Substitutions in an antibody Fv modelled against phosphoglycerate mutase

A helical histidine, followed directly by an isoleucine and an arginine, marked the site examined on the target, phosphoglycerate mutase from Xanthomonadaceae. All structures and binding outcomes described here were computed, not measured.

Target sequence: MQTTFIVVRHAEKLAGGAEDPPLDGDGQARAQALAQTLAEVPLQAVYSTPTRRTRETAAPVAAAMGLEVRDYDPGLAPSELATMLHIRHAGDTVLLVGHSNTVPGIVTALCACPVDPLTEEDYGDLYLVRLSADGEATMERGRF

Starting Fv: VH: QVQLQESGPGLVKPSETLSLTCTVSGFSVSDADLHWVRQAPGKGLEWLGVIEASGKLYYNTPFTSRLTISVDTSKNQFSLKLSSVTAADTAVYYCARDRLGNLDHWGQGTLVTVSS VL: EIVLTQSPDFQSVTPKEKVTITCRASQSVLRFLHWYQQKPDQSPKLLIKHVSTLHSGIPSRFSGSGSGTDFTLTINSLEAEDAATYYCQQVFGTRWTFGQGTKLEIK

Predicted structure:
């Protein structure tokens, strides 16, 4: 039985001084592109942090699959989140939407493999992590 | 303040059912995964099983036919039943909390002796 | 079942020494491995999470390393209060397992 994690940073956010900005127009288009990229993927769960930009990035694909977007605490260490999700979703395919400062660490904690940092200008990276029951892990990098 | 406390009979006769309750405070049983672990005198830790916040159950393989873990959200408690006990089931029994994939809080443990 | 084998089972140690305890898994557990400390007549206490992250309140003389099948707990300058039994635990599988334990005693 294989567990699959798809990990992405939130899409482009509205510029300005808003405390919790929503996605901008480019971001909304990218959230729709995520739903199209994952259209044939049998997701069982969708997680985001409780910000507008992360929830809005997750919303189109979650709606297409009839799933709720579940919140996770952005203050969790990446290793704590990875451990919790691995345990709770054995055998599942799960989407996680996070932030540029946390996504590489989350991927590393899941695969035990190196992942380069993201900058604030990096949008559209998609990390596909597969864990097998015998302790093998793969990570593939894609785009959305 | 998170606390867990095991309670139940300290002596159980062979072939009977060992029954323990863990009473928790400082969190809701519905917000965490809840584990039972035991330790035979002078021996190591043995994981028995978990009831996840979702209600999903996992039991350690040797216990799948004898172990029942259940939760009572109205009392903020969860319980262990182990049927058909023998002297090999004599141990200190611990309940423990798991919120983040680790056992971050443990009860004090209760010794259960299986003897005629 | 994923079996964790610790080494040594028992070690008599002198304060201020560096102490190393190993844990070997029967299959890869990636980095889903924790360490617990149990002092005599006490409940176990979470020590290190996810191979190398110290739990809150744990002194910096404790450290952890490894991945896959081979893991190490290190105490860099042993103190008398570190006399205890140490357990590794894997949380990779749906059925969790502990190592058999390593007991440290002060000489």
């Amino acid at each position: 039985m294989q567990t699959t994690f798809i990990v992405v940073r939130h899409a482009e956010k509205l510029a300005g001084g808003a405390e919790d900005p929503p996605l901008d127009g480019d971001g909304q288009a990218r959230a729709q592109a995520l739903a199209q990229t994952l259209a044939e993927v049998p997701l069982q769960a969708v997680y985001s942090t409780p910000t507008r930009r992360t929830r809005e990035t997750a919303a189109p694909v979650a709606a297409a699959m009839g799933l709720e977007v579940r919140d996770y605490d952005p203050g969790l260490a990446p290793s704590e989140l990875a451990t919790m999700l691995h345990i709770r979703h054995a055998g599942d395919t799960v989407l996680l939407v996070g932030h540029s400062n946390t996504v590489p660490g989350i991927v590393t904690a899941l695969c035990a493999c190196p992942v380069d940092p993201l900058t604030e200008e990096d949008y559209g990276d998609l990390y596909l992590v597969r864990l097998s029951a015998d302790g093998e892990a793969t990570m593939e990098r894609g785009r959305f | 303040q998170v606390q867990l406390q095991e309670s139940g009979p300290g002596l159980v006769k062979p072939s009977e059912t060992l029954s323990l309750t863990c009473t928790v405070s400082g969190f809701s049983v519905s917000d965490a995964d809840l584990h039972w672990v035991r330790q035979a005198p002078g021996k190591g830790l043995e994981w028995l099983g978990v009831i996840e916040a979702s209600g999903k159950l996992y039991y350690n393989t040797p216990f799948t036919s004898r172990l029942t873990i259940s939760v009572d959200t109205s009392k903020n408690q969860f319980s262990l039943k182990l049927s058909s006990v023998t002297a090999a089931d004599t141990a200190v029994y611990y309940c423990a909390r798991d919120r983040l994939g680790n056992l971050d809080h443990w009860g004090q443990g209760t010794l259960v002796t299986v003897s005629s | 079942e994923i079996v964790l084998t610790q080494s040594p089972d028992f070690q008599s140690v002198t304060p201020k020494e560096k102490v190393t305890i190993t844990c070997r898994a029967s299959q890869s557990v990636l980095r889903f491995l924790h360490w617990y400390q149990q002092k005599p007549d006490q409940s176990p206490k979470l020590l290190i999470k996810h191979v190398s992250t110290l739990h809150s309140g744990i002194p910096s003389r404790f450290s952890g390393s490894g991945s896959g099948t081979d893991f190490t707990l290190t105490i860099n300058s042993l103190e008398a209060e570190d006399a205890a039994t140490y357990y590794c635990q894997q949380v990779f599988g749906t059925r969790w397992t502990f190592g058999q334990g390593t007991k440290l005693e002060i000489k």

Numbering is sequential along each chain and follows no antibody scheme. Fv residues are labelled heavy or light, and all others belong to the target. Each step was compared with the parent sequence, meaning the best design up to that point.

Step 1. Heavy D33Y replaced a CDR-H1 aspartate that formed a salt bridge with target R88. Predicted binding was much weaker, and the variant could not be placed reliably on the target. Tyrosine is bulky and neutral, so it probably made a poor partner for the positively charged arginine.

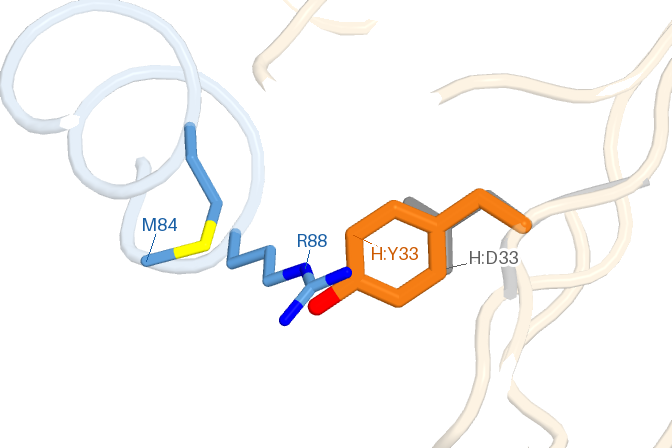
Heavy D33Y laid onto the parent pose near target M84 and R88, with the old side chain gray, the new one orange and target residues blue. The close-ups each come from a single predicted structure, whose polar contacts are dashed; the text goes by what most predictions agree on, which may be fewer bonds.

Step 2. Heavy G101A added a methyl group to a CDR-H3 glycine that only grazed target T83 and I87. This was predicted to be highly damaging. No dependable model of the complex emerged, but the loop may have needed glycine's flexibility or small size to lie against the helix.

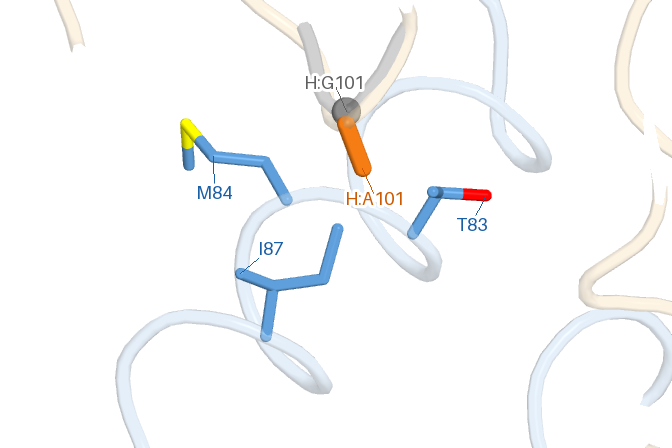
Heavy G101A laid onto the parent pose, with target T83, M84 and I87.

Step 3. Light L30T altered a CDR-L1 leucine that rested against target A112, L131 and A137. Predicted binding fell sharply, and the pose became uncertain. The shorter, more polar threonine presumably covered this nonpolar patch less well.

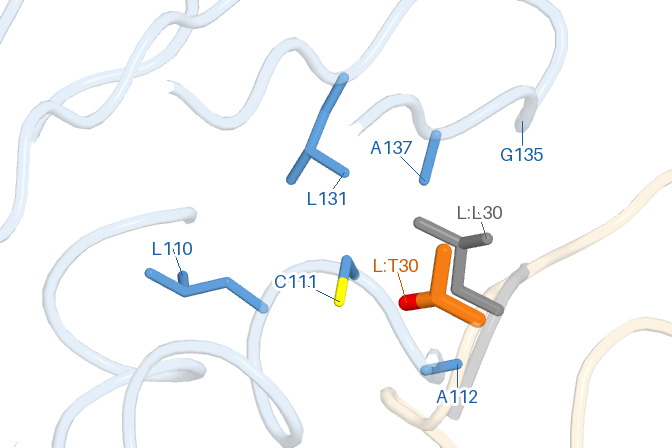
Light L30T beside target A112, L131 and A137.

Step 4. Heavy L100M exchanged the CDR-H3 leucine touching target L76 for methionine. The substitution was predicted to be harmful, and its contacts could not be assigned with confidence. Both residues are hydrophobic, so the cost may have come from methionine's shape or greater flexibility.

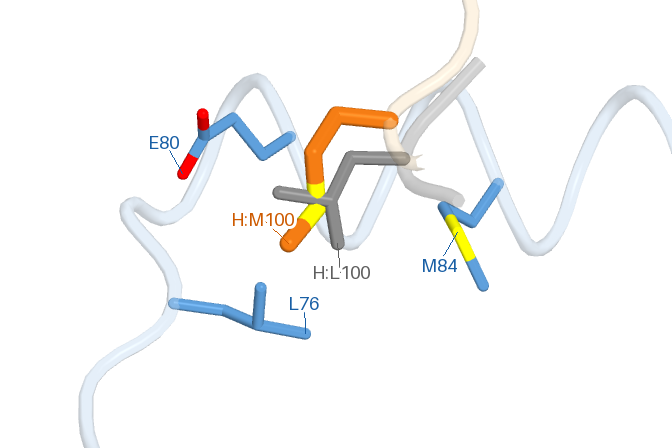
Heavy L100M with target L76, E80 and M84.

Step 5. Light F32A removed a CDR-L1 ring that lay against target T83 and H86. Much weaker binding was predicted, without a well-defined pose. Alanine probably left empty the space that the ring had filled along the helix.

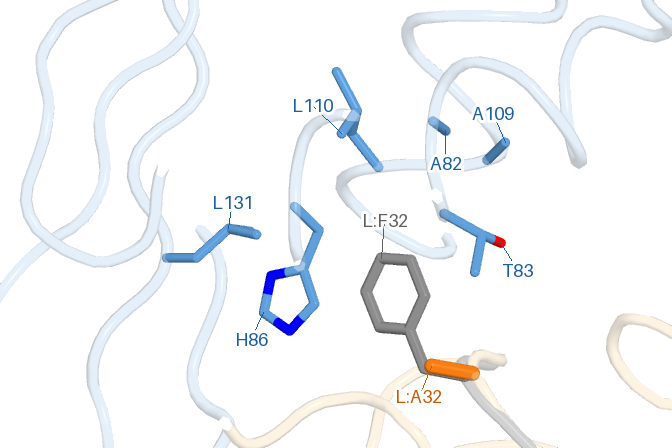
Light F32A laid onto the parent pose near target T83, H86 and L110.

Step 6. Light S28K and light F32M were combined in CDR-L1. The serine had touched target G135 and hydrogen-bonded to its backbone, while the phenylalanine had contacted T83 and H86. The pair was predicted to be very harmful and gave no reliable complex. Loss of the small hydrogen-bonding residue, the flat ring or both could have been responsible.

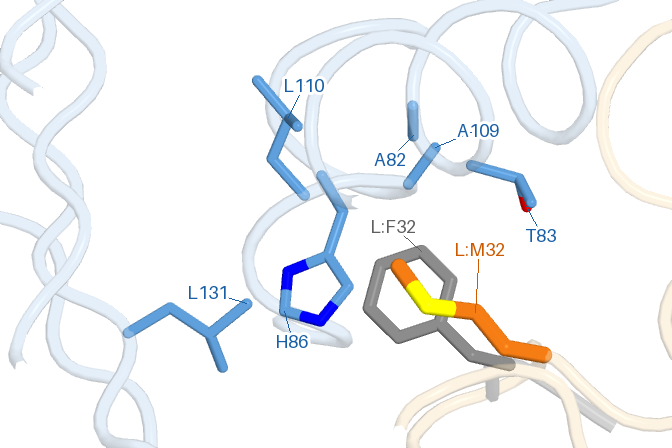
Light F32M with target T83, H86 and L110.

Step 7. Heavy D33E lengthened the acidic partner of target R88, and light W96F shrank a CDR-L3 ring that touched I87. Predicted binding was weaker, and the placement of the Fv was doubtful. Charge and aromatic character were both conserved, which suggested that exact reach or size mattered at one or both positions.

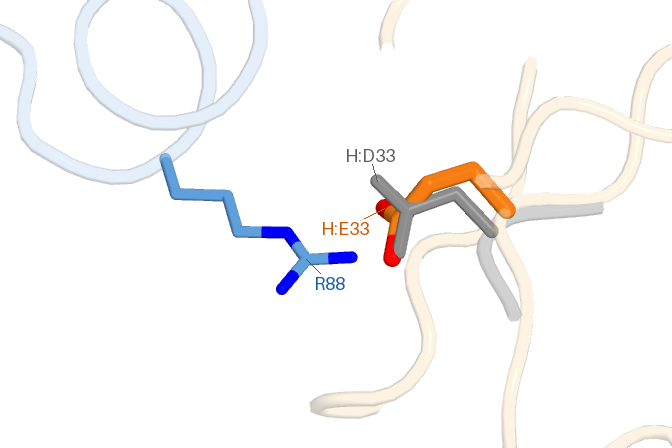
Heavy D33E beside target R88.

Step 8. Heavy E52F replaced a CDR-H2 glutamate that scarcely reached target I87 and R88, while heavy L100Y replaced the leucine on L76. Predicted binding was much stronger, and the variant became the parent sequence. Heavy F52 lay against I87 and R88, and heavy Y100 reached E80 as well as L76. A backbone hydrogen bond to H86 passed from light F92 to light G93, while light F92 lost its packing with H86 and light L30 with L131. The new rings probably covered the helical surface more fully, although neither substitution was tested alone.

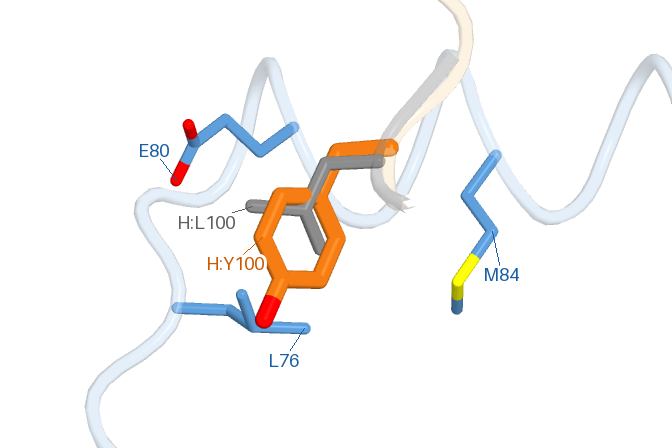
Heavy L100Y with target L76, E80 and M84.

Step 9. Heavy Y100V put a small branched residue in place of the tyrosine contacting target L76 and E80. It was predicted to be tolerated but brought no gain, so tyrosine was retained. Valine touched E80 and M84, apparently trading one hydrophobic neighbour for another. A ring therefore seemed dispensable here in this parent sequence.

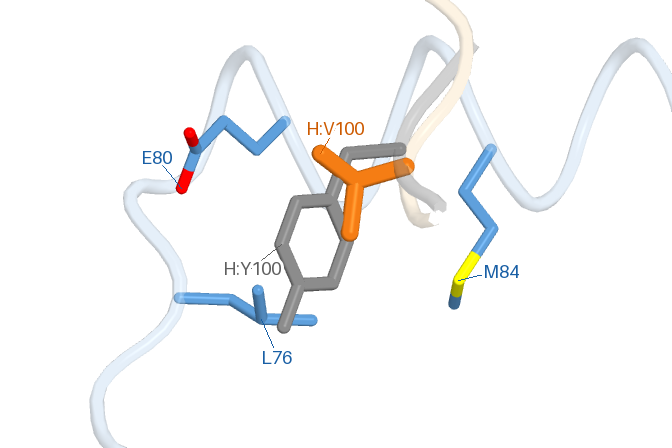
Heavy Y100V with target L76, E80 and M84.

Step 10. Light R31F changed a CDR-L1 arginine that leaned on target A112, and light F32A removed the ring on T83 and H86. Together they were predicted to be severely damaging, and no trustworthy pose was obtained. The alanine alone had been very costly in step 5, and a ring placed one position earlier apparently could not compensate.

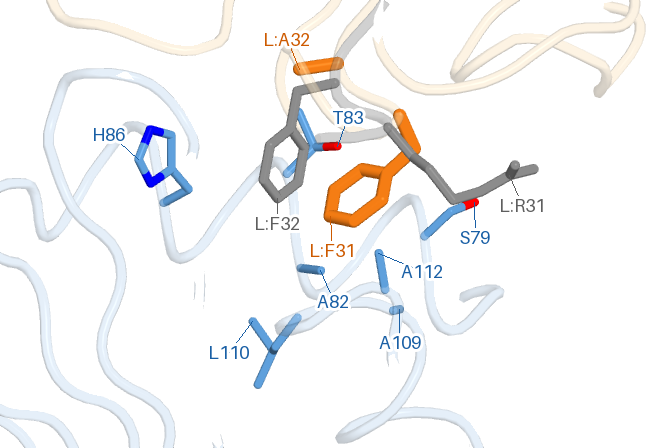
Light R31F and F32A near target T83, H86 and A112.

Step 11. Light G93L added a side chain to a CDR-L3 glycine whose backbone hydrogen-bonded to target H86. The substitution was predicted to be advantageous and was carried forward. Leucine kept the hydrogen bond and also nestled against H86, A90 and A133. It probably filled unused space between the helix and the neighbouring loops.

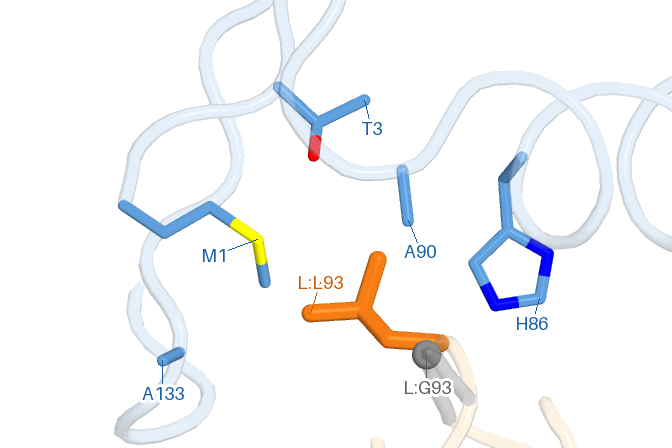
Light G93L among target H86, A90 and A133.

Step 12. Light K49H replaced a framework lysine that formed a salt bridge with target E80. Predicted binding dropped steeply, so lysine stayed. Histidine still touched E80 but made no salt bridge, and heavy Y100 lost a contact with M84 that the parent sequence had by then acquired. Being shorter and mostly uncharged at neutral pH, histidine was probably a poor match for the glutamate.

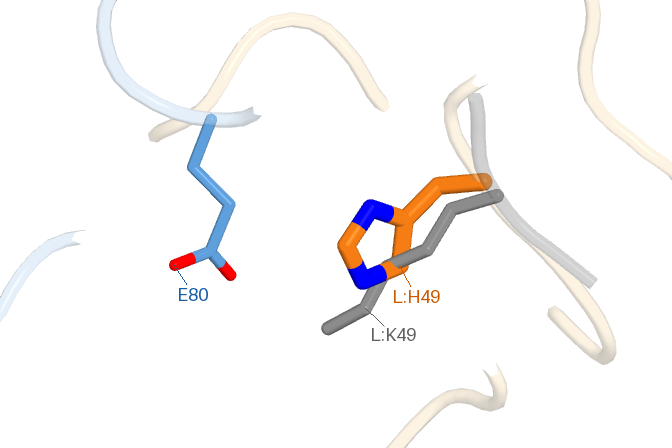
Light K49H beside target E80.

Step 13. Light F32W enlarged the ring that lay against target T83 and H86. This was predicted to be harmful and was not kept. Tryptophan retained those neighbours, hydrogen-bonded to T83 and also touched L110 and L131, so the contacts did not explain the result. Considered with the alanine and methionine variants, it suggested a space best fitted by phenylalanine.

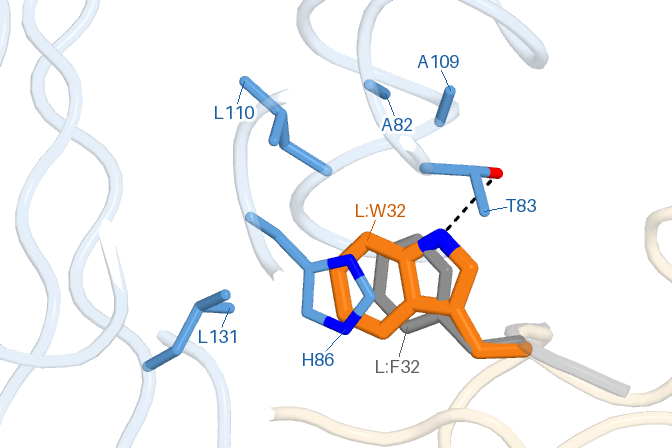
Light F32W with target T83, H86, L110 and L131.

Step 14. Light T94G removed a CDR-L3 side chain that only brushed target I87 and A90. The change was predicted to be helpful and entered the parent sequence. Glycine itself hardly met I87, but light F32 gained contact with A82 and light L93 with T3, while light V91 lost a backbone hydrogen bond to H86. The benefit was probably indirect, with glycine letting nearby residues settle against the target.

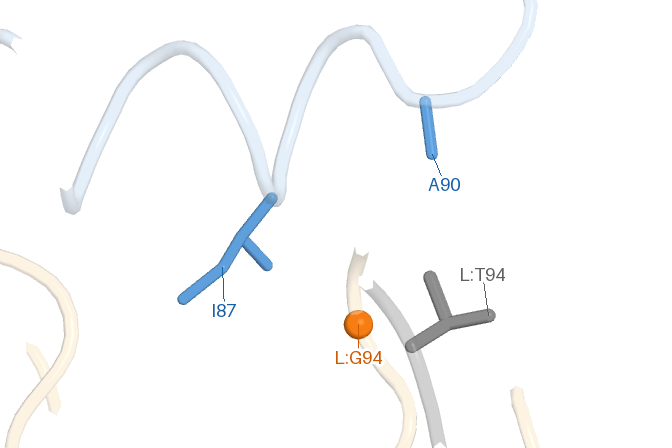
Light T94G near target I87 and A90.

Step 15. Light L93S replaced the leucine that now touched target M1, T3, H86 and A90 and hydrogen-bonded to H86 through its backbone. Far weaker binding was predicted, and leucine remained. Serine made no persistent contact with the target. Heavy Y100 also parted from M84 and light F32 from A82, and light R95 lost a hydrogen bond to the A133 backbone. As in step 11, nonpolar bulk at this position appeared to help seat the loop.

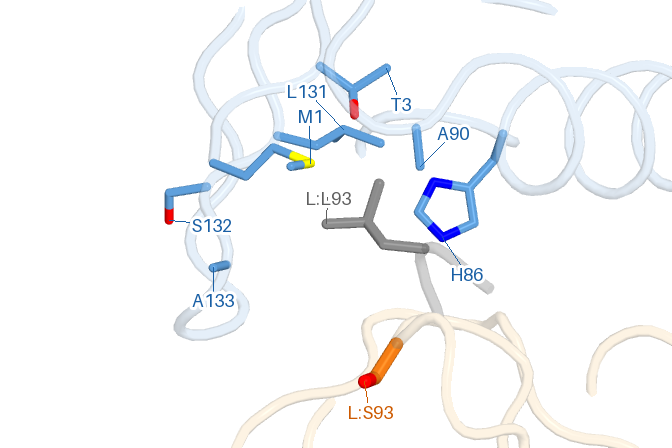
Light L93S with target M1, T3, H86 and A90.

Step 16. Heavy D33Q neutralised the salt-bridge partner of target R88, and light G94M put a long side chain on the glycine that skimmed I87. The combination was predicted to be strongly damaging and was not adopted. Its pose was unresolved, leaving lost charge pairing, crowding of CDR-L3 or both as possible causes.

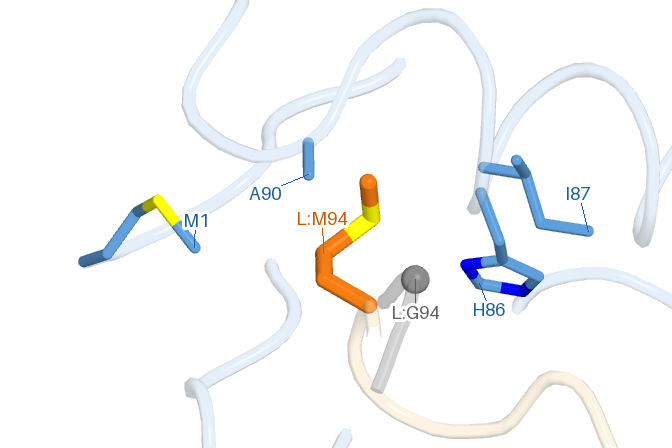
Light G94M near target M1, H86, I87 and A90.

The best design overall was that of step 14, which carried heavy E52F, heavy L100Y, light G93L and light T94G. Its interface was modelled with confidence, and its predicted binding was much stronger than that of the starting Fv.

Final Fv: VH: QVQLQESGPGLVKPSETLSLTCTVSGFSVSDADLHWVRQAPGKGLEWLGVIFASGKLYYNTPFTSRLTISVDTSKNQFSLKLSSVTAADTAVYYCARDRYGNLDHWGQGTLVTVSS VL: EIVLTQSPDFQSVTPKEKVTITCRASQSVLRFLHWYQQKPDQSPKLLIKHVSTLHSGIPSRFSGSGSGTDFTLTINSLEAEDAATYYCQQVFLGRWTFGQGTKLEIK

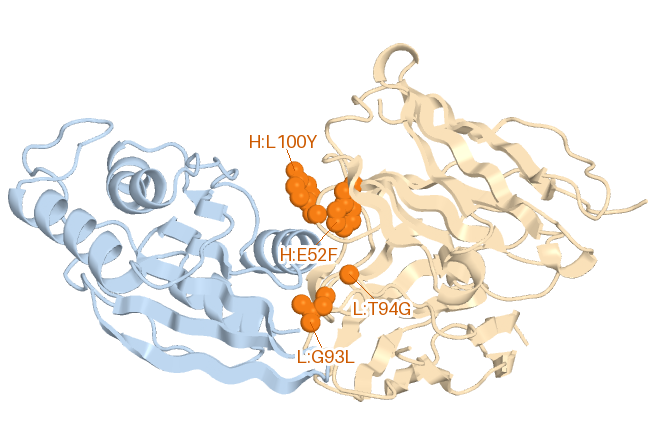
The final complex, with the target pale blue, the Fv pale orange and side chains that differ from the start shown as orange spheres.

Overall, the predictions favored close nonpolar packing around target T83, H86 and I87, flanked by salt bridges from heavy D33 to R88 and from light K49 to E80. Phenylalanine was preferred at light 32, against the helix, and leucine at light 30 and light 93, beside the adjoining loops and strands. Heavy F52 and light W96 covered I87, and light S28 hydrogen-bonded to the G135 backbone, although these positions were varied only in pairs. Heavy 100 accepted tyrosine or valine, whereas methionine fared worse than leucine. Glycine was favored at heavy 101 and light 94 despite making little contact.

The predictions argued against removing either salt-bridge charge, shortening the light-chain leucines to polar residues, enlarging the glycines, or making light 32 smaller or larger. Added hydrophobic bulk appeared useful where there was room for it, most clearly at light 93.